# Editing a helical minibinder against an anti-sigma factor antagonist

How does a small protein grip a surface that is partly greasy and partly charged? The site on this target, an anti-sigma factor antagonist from Actinoplanes (possibly one domain of it), mixes exposed valine, methionine and phenylalanine with threonines and arginines. A binder has to cover the nonpolar groups while leaving the polar ones a partner or access to water.

Target sequence: MNTYAVAQDDDLDALVVTPLADLDRDVAEEIRPALMSAAGAGRDVVVDLHAVHLIDSAGLGLLVRAHREAKRHGAQLSLAEPSRFVQTVLHTMRLDGVFSVVGSRSGPG

Starting binder: MSIDYDALSKEELDQFFRAVGEALEELVEIFEGESDPKKLLEYVKELQKFMEKLAKSLGGKNEDAYEYFKEKIEELIERLQ

Folding the sequences together gives this model.
Amino acid sequence: MNTYAVAQDDDLDALVVTPLADLDRDVAEEIRPALMSAAGAGRDVVVDLHAVHLIDSAGLGLLVRAHREAKRHGAQLSLAEPSRFVQTVLHTMRLDGVFSVVGSRSGPG
Amino acid sequence: MSIDYDALSKEELDQFFRAVGEALEELVEIFEGESDPKKLLEYVKELQKFMEKLAKSLGGKNEDAYEYFKEKIEELIERLQ
Repeated sequence: MNTYAVAQDDDLDALVVTPLADLDRDVAEEIRPALMSAAGAGRDVVVDLHAVHLIDSAGLGLLVRAHREAKRHGAQLSLAEPSRFVQTVLHTMRLDGVFSVVGSRSGPG
Repeated sequence: MSIDYDALSKEELDQFFRAVGEALEELVEIFEGESDPKKLLEYVKELQKFMEKLAKSLGGKNEDAYEYFKEKIEELIERLQ
């Protein structure tokens, strides 16, 4: 049973990592090997947050580390469909300019 | 892009203050030793100022969660000095 999915998106020319639950410590640790491998591959990575309402410090830390890894390899890490709550955290911490955000959800997230 | 903090429920605002405080600890751990210490300290202090102003603008309705954040950020500033 997976708490995330990984797929190639030919239209984006990117690897898409999709958490299937809120990004807490347990979910972040399960995703870490796949996300960091994708980020280190020199290809653009999209983290699809459509199933994520809340993010905690471990989840955010993972996204930042993956972004740094992607940047080291000349690639970009983007966040898709962040909830209103996730957008609020990112904006407040001035991380919305660090990640490329694609599509966003309205309402309580 | 603007954020309407008043659109968040009281419960969401409580989670927000706590999450930002804890996430900031994580970011400091990630960047401590790799980033210019002066720039990292400046970032933390600017966030402290912003969050204090935000808490005041919300009329104190999330006082416990803001105090949790405040304790976290004060501890971080002391560590980075």

All structures and changes in binding described here come from computation, with none measured in the laboratory. Each mutant is built on the best design so far and compared with it, and every edit is to the binder.

## Asn62Phe

What happens when a polar loop residue turns aromatic?

Prediction: Asn62Phe leaves binding about the same. Neither side chain keeps a steady contact with the target, so the ring presumably has nothing to bury against. The edit is dropped.

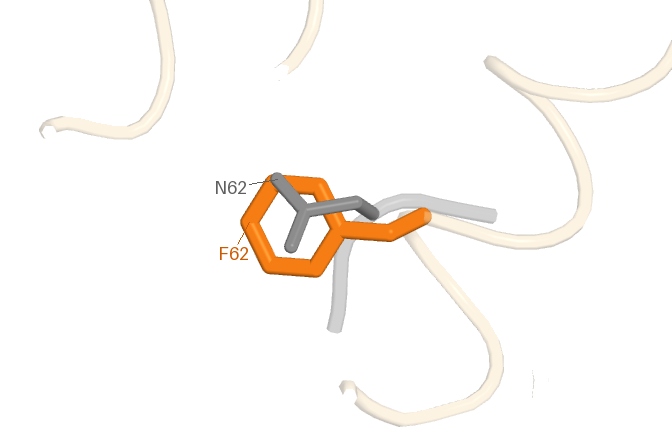
Asn62Phe, with the old side chain gray and the new one orange; target residues, blue in close-ups, are too distant to appear. In every panel, a dashed line is a polar contact in that particular model; only those that persist from model to model count as bonds in the text.

## Ala19Leu, Glu22Arg, Leu27Ala and Glu46Gln

What comes of moving bulk along helix 1 while replacing acids in helices 1 and 2?

Prediction: Together these edits make no appreciable difference, and none is kept. Binder Ala19 only grazes target Phe85, whereas leucine lies against target Ile55, Asp56, Ser57, Phe85 and Val89. Binder Gln46 gains a hydrogen bond to target Arg94, and position 22 stays marginal. Meanwhile, Leu27Ala gives up target Val64 and Met93, so the added and lost contacts may cancel.

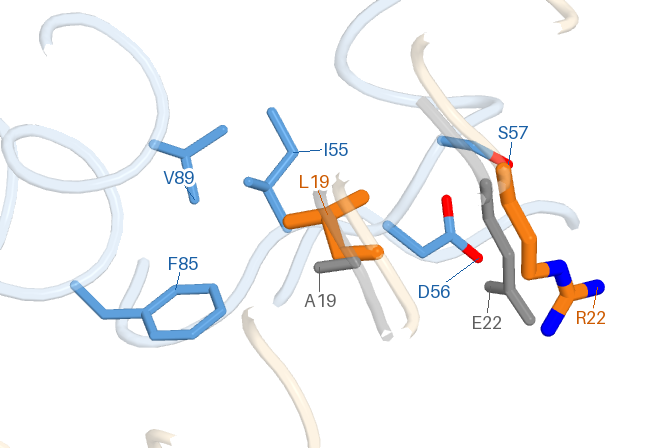
Ala19Leu and Glu22Arg beside target Ile55, Asp56, Ser57, Phe85 and Val89.

## Glu22Asp

Does it matter if an acid in helix 1 is one carbon shorter?

Prediction: Glu22Asp brings a predicted gain and is carried forward. Both acids merely brush target Ser57 and carry the same charge, so the contacts leave this gain unexplained.

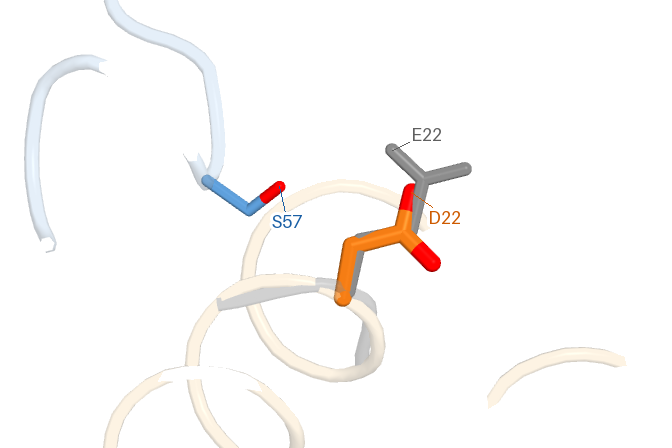
Glu22Asp beside target Ser57.

## Glu26Pro

How does the design respond to proline in helix 1?

Prediction: Glu26Pro causes a large predicted loss and is discarded. Binder Glu26 rests on target Gly61 and forms a salt bridge with target Arg65. Proline touches target Gly61 and Val64 but has no charge to pair. Binder Glu29 takes over the bridge, while binder Ile30 loses target Arg65 and Arg68. Lacking a backbone NH, proline probably distorts the helix and displaces its neighbours.

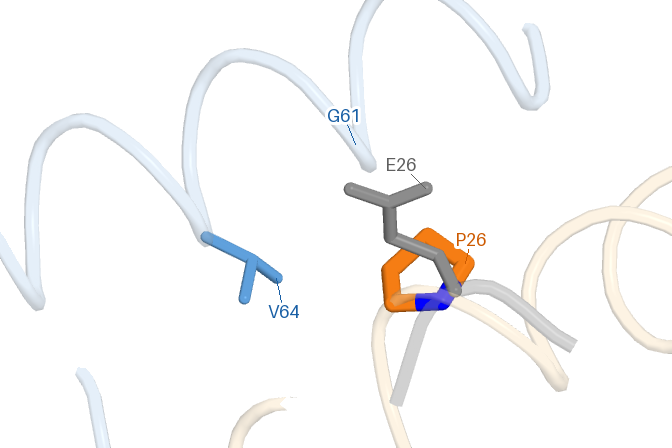
Glu26Pro with target Gly61 and Val64, the old binder superimposed on the new pose.

## Phe16Trp

What does a larger aromatic ring do in helix 1?

Prediction: A large predicted loss follows Phe16Trp, so phenylalanine stays. It sits against target Thr88, Val89 and Thr92. Tryptophan keeps these, adds target Phe85 and donates a hydrogen bond to Thr92, so the contacts alone do not explain the loss. The larger ring may fit only with strain.

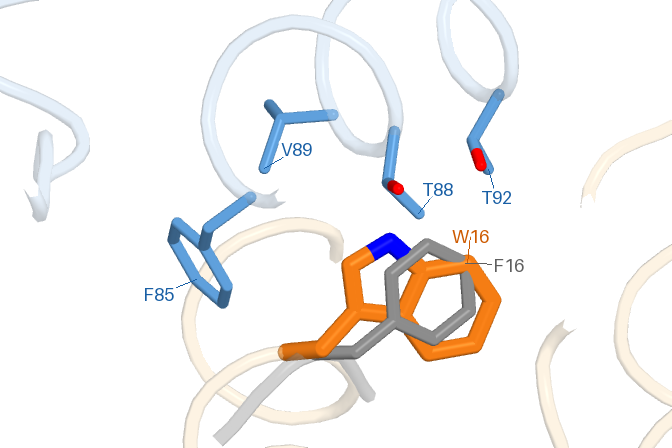
Phe16Trp among target Phe85, Thr88, Val89 and Thr92.

## Val20Pro, Leu27Met, Phe31Trp and Met51Phe

What if four nonpolar residues in helices 1 and 2 change shape together?

Prediction: The mutant shows a large predicted loss and is set aside. Beforehand, binder Val20, Leu27 and Phe31 together cover target Val64, Arg68, Met93 and Leu95, while binder Met51 skims target Thr92. The mutant cannot be placed reliably on the target, so its contacts are unknown. Proline within a helix is a plausible cause, though it is not tested alone.

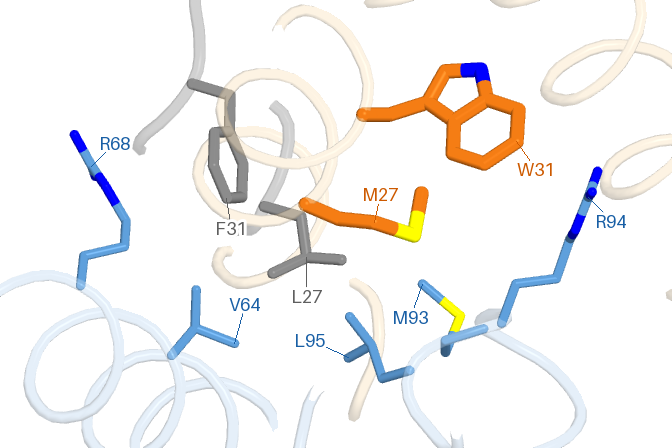
Leu27Met and Phe31Trp with target Val64, Arg68, Met93, Arg94 and Leu95.

## Leu8Phe, Ala23Val, Leu47Phe and Met51Phe

How does extra bulk in the opening loop and helices 1 and 2 play out?

Prediction: These edits produce a large predicted loss and are not kept. Each new side chain finds target partners: Phe8 meets Arg84 and Thr88, Val23 adds Ser57 and Leu60, Phe47 moves from Thr92 to Met93 and Arg94, and Phe51 settles on Thr92. Yet binder Leu27 and Tyr43 stop packing against target Met93, and Leu27 also loses target Leu95. The added bulk may crowd out existing contacts.

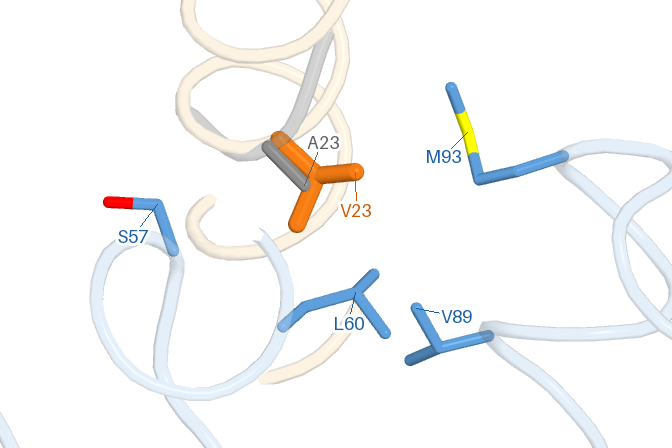
Ala23Val with target Ser57, Leu60, Val89 and Met93.

## Leu47Val

What is the effect of shortening a leucine in helix 2?

Prediction: Binding holds about level with Leu47Val, and leucine is retained. It rests against target Thr92, whereas valine scarcely reaches target Thr92 or Met93. Binder Met51 now packs against that threonine, which may compensate.

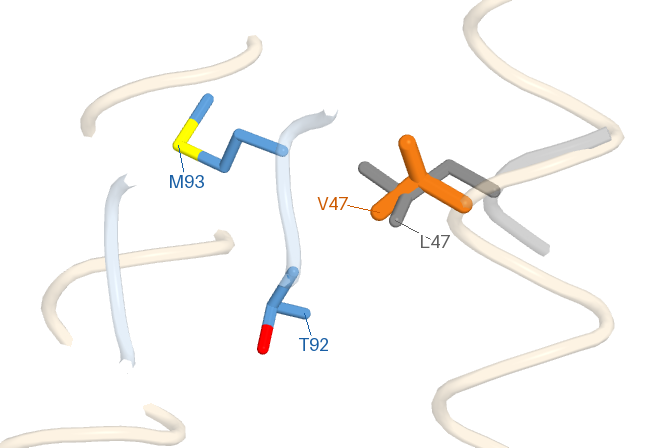
Leu47Val near target Thr92 and Met93.

## Met1Ile, Val20Pro, Asp22Glu and Ile30Leu

What follows from a new first residue and three edits along helix 1?

Prediction: The result is a large predicted loss, and all four are dropped. Binder Ile1 brushes target Gln87, Pro20 still meets target Met93, and Glu22 hydrogen-bonds to target Ser57. Binder Leu30 trades target Gly61 and Arg65 for Val98, and binder Phe31 loses target Val64 and Arg68. A helix bent by proline could explain the shift, but the mutant also undoes the favorable Glu22Asp.

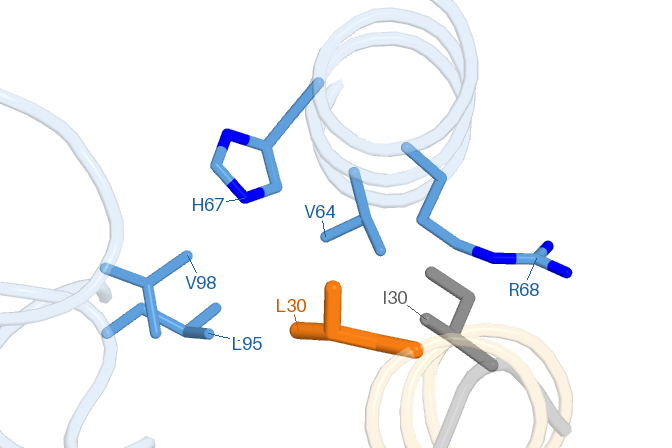
Ile30Leu with target Val64, His67, Arg68, Leu95 and Val98, the old binder superimposed on the new pose.

## Tyr5Phe, Gln15Glu, Glu34Met and Leu47Phe

Suppose two loop residues lose polar groups, helix 1 gains an acid and helix 2 gains a ring: what then?

Prediction: There is a large predicted loss, so nothing carries forward. Tyr5Phe removes the hydroxyl that bonds to target Thr92, and Glu34Met removes a salt bridge to target Arg68. Binder position 15 stays on target Phe85, while Phe47 adds target Met93. Lost polar pairing may contribute, as may bulk at position 47, but their shares cannot be separated.

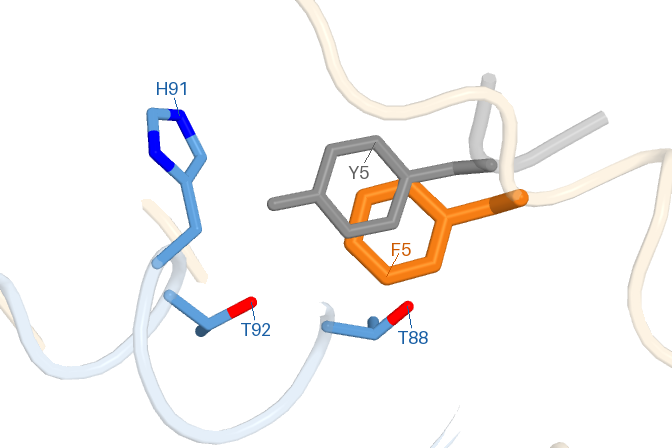
Tyr5Phe beside target Thr88, His91 and Thr92.

## Ala7Val

Does a branched side chain in the opening loop change anything?

Prediction: Ala7Val is essentially neutral and is not adopted. A backbone hydrogen bond to target Arg84 gives way to packing against the same residue, apparently an even trade.

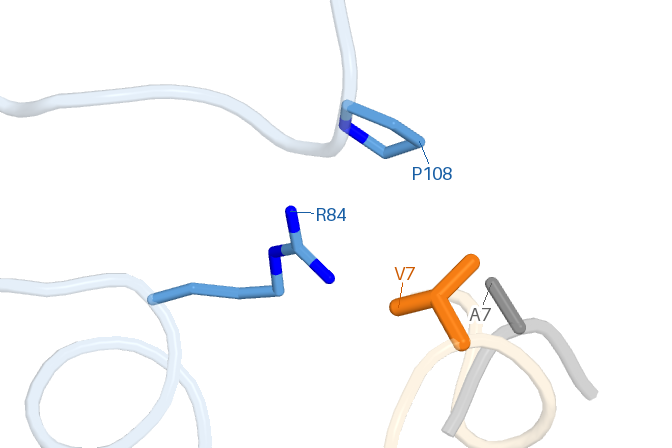
Ala7Val with target Arg84 and Pro108.

## Gln15Ile, Phe16Trp, Glu26Leu and Tyr43Ile

How does a greasier face on helices 1 and 2 fare?

Prediction: It suffers a large predicted loss and is discarded. Binder Ile15 keeps target Phe85, which Trp16 also reaches. Binder Leu26 stays on target Gly61 but cannot pair with Arg65. Tyr43Ile swaps packing on target Met93, and a hydrogen bond to its backbone, for contact with target Arg94. Binder Phe31 also loses its packing. Since Phe16Trp is costly alone, the missing polar bonds need not be the cause.

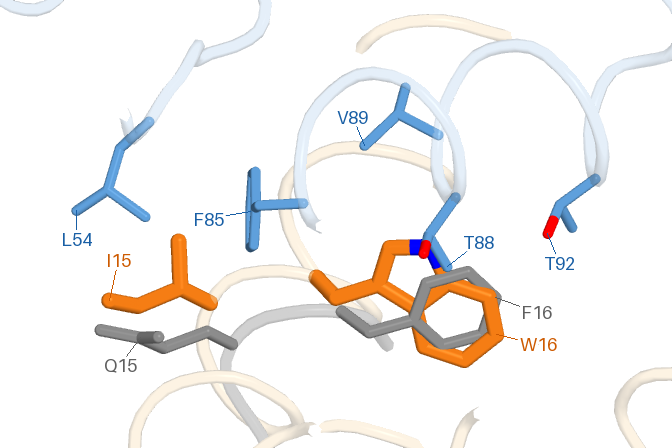
Phe16Trp and Gln15Ile with target Leu54, Phe85, Thr88, Val89 and Thr92.

## Ile3Ser

What happens when a nonpolar residue near the N-terminus becomes small and polar?

Prediction: Little changes with Ile3Ser, and isoleucine stays. Serine gives up the packing against target Thr88 and His91, which suggests that this loop contact contributes little.

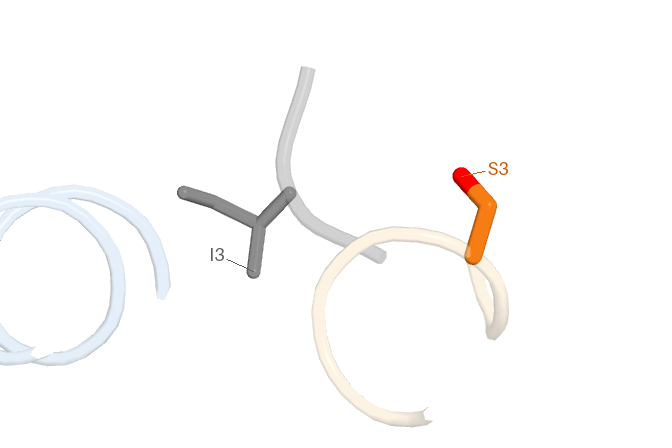
Ile3Ser, the old binder superimposed on the new pose, with no target residue near enough to draw.

## Ala19Val

What do two extra methyl groups do at this point in helix 1?

Prediction: Ala19Val yields a predicted gain and joins the best design so far. Alanine hardly reaches target Phe85, while valine packs against target Asp56 and Val89, and binder Glu12 picks up target His53. Valine probably fills an underused space. Leucine also reaches this patch in the earlier mutant, where the accompanying edits may mask a benefit.

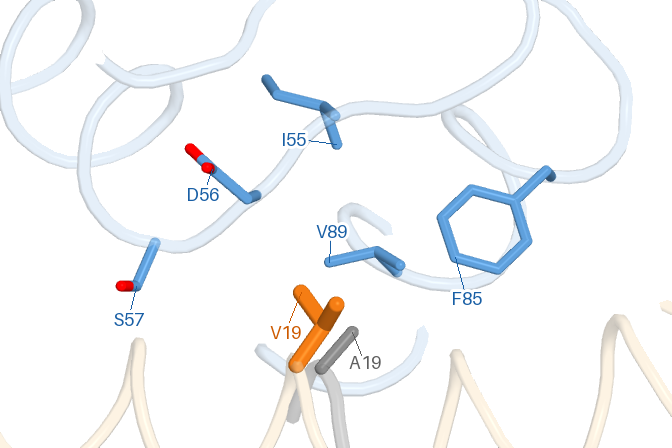
Ala19Val among target Ile55, Asp56, Ser57, Phe85 and Val89.

## Leu47Ile

Does the branch point of a helix 2 side chain matter?

Prediction: Leu47Ile leaves binding much as it is and is not kept. Its contact moves from target Thr92 to Met93. As with valine, the position seems to tolerate a different aliphatic shape.

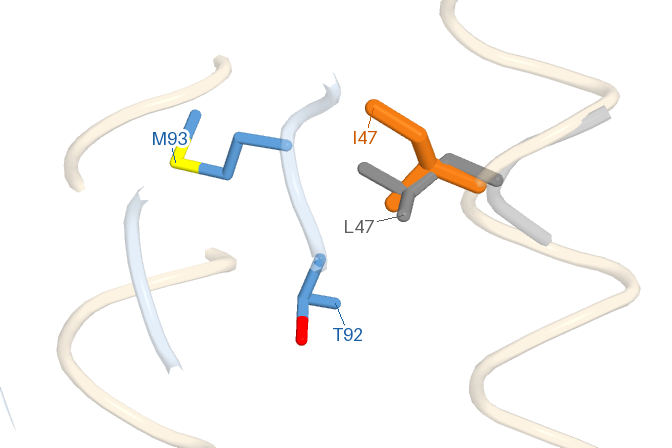
Leu47Ile near target Thr92 and Met93.

## Glu12Arg, Phe16Tyr, Asp22Lys and Met51Lys

What comes of adding three positive side chains and a ring hydroxyl to helices 1 and 2?

Prediction: A large predicted loss rules this mutant out. Binder Arg12 leaves target His53 for Leu54, Lys22 lies against target Ser57, and Lys51 has no lasting target contact. Binder Tyr16 gains a hydrogen bond to target Thr92 as binder Tyr5 loses its own, and binder Ala7 and Leu8 leave target Arg84. Competition for the threonine, or added positive charge near an arginine-rich site, could be responsible.

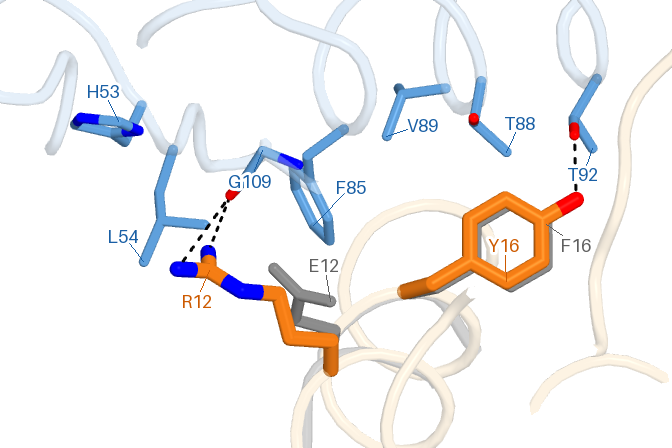
Phe16Tyr and Glu12Arg with target residues including His53, Leu54, Phe85 and Thr92.

## Glu34Lys

What if the charge in the loop after helix 1 is reversed?

Prediction: Glu34Lys makes no clear difference, and glutamate remains. The salt bridge to target Arg68 disappears, as does binder Ile30's contact with that arginine. The bridge may be worth little because water competes for both charges.

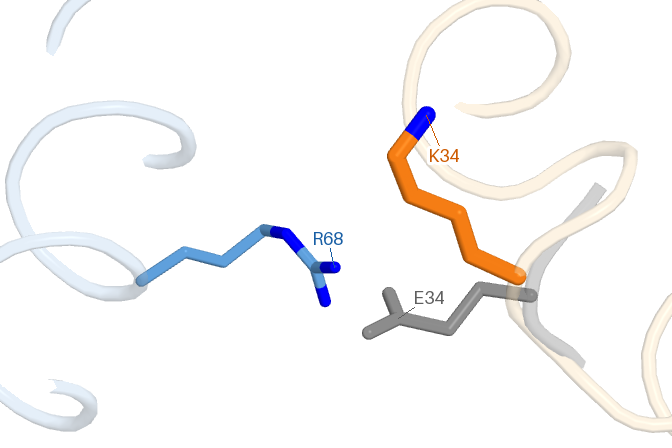
Glu34Lys beside target Arg68.

## Met1Ser, Gln15Arg, Ala23Gly and Ile73Ala

How does the design respond when three side chains shrink and helix 1 acquires an arginine?

Prediction: The combination gives a predicted gain, and all four edits are kept. Binder Arg15 holds target Phe85 and adds Leu54, plausibly through its long aliphatic stem. Binder Gly23 only skims target Ser57, Leu60 and Met93, where alanine packs against Ser57 and Met93. Met1Ser releases target Asp96, binder Glu12 stops packing against target His53, and position 73 in helix 3 stays off the interface. Longer reach at 15 or more room at 23 may help, but neither is isolated.

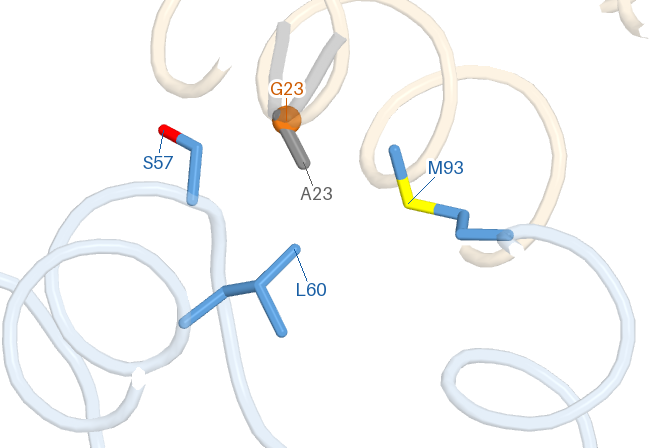
Ala23Gly with target Ser57, Leu60 and Met93.

## The resulting design

The best design overall carries Met1Ser, Gln15Arg, Ala19Val, Glu22Asp, Ala23Gly and Ile73Ala. It shows a large predicted gain over the start, with a confidently modelled interface.

Final sequence: SSIDYDALSKEELDRFFRVVGDGLEELVEIFEGESDPKKLLEYVKELQKFMEKLAKSLGGKNEDAYEYFKEKAEELIERLQ

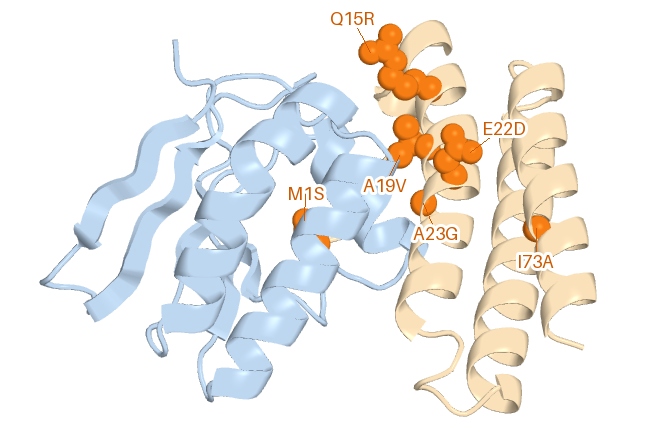
The whole final complex, with the target pale blue, the binder pale orange and side chains that differ from the start as orange spheres.

## What this target wants from a binder

The predictions favor a closely fitted nonpolar face on helix 1. Binder Phe16 and Val19 cover the patch around target Val89, while binder Val20, Leu27, Ile30 and Phe31 span target Met93 and Val64. Valine at 19 and aspartate at 22 each give a predicted gain alone, whereas Arg15 and Gly23 are supported only as part of a group. In helix 2, binder Leu47 and Phe50 cover target Thr92, with valine or isoleucine tolerated at 47.

The favored designs also keep polar partners around this face: binder Tyr5 for target Thr92, binder Glu26 for target Arg65, and binder Tyr43 for the backbone of target Met93, although the worth of each bond is not isolated. Binder positions 3, 7, 34 and 62 appear forgiving.

The predictions argue against proline in helix 1 and tryptophan at 16. Less firmly, because these occur only alongside other edits, they argue against tyrosine at 16 and phenylalanine at 47 or 51. Added bulk looks most useful where it fills a gap and leaves neighbouring contacts in place.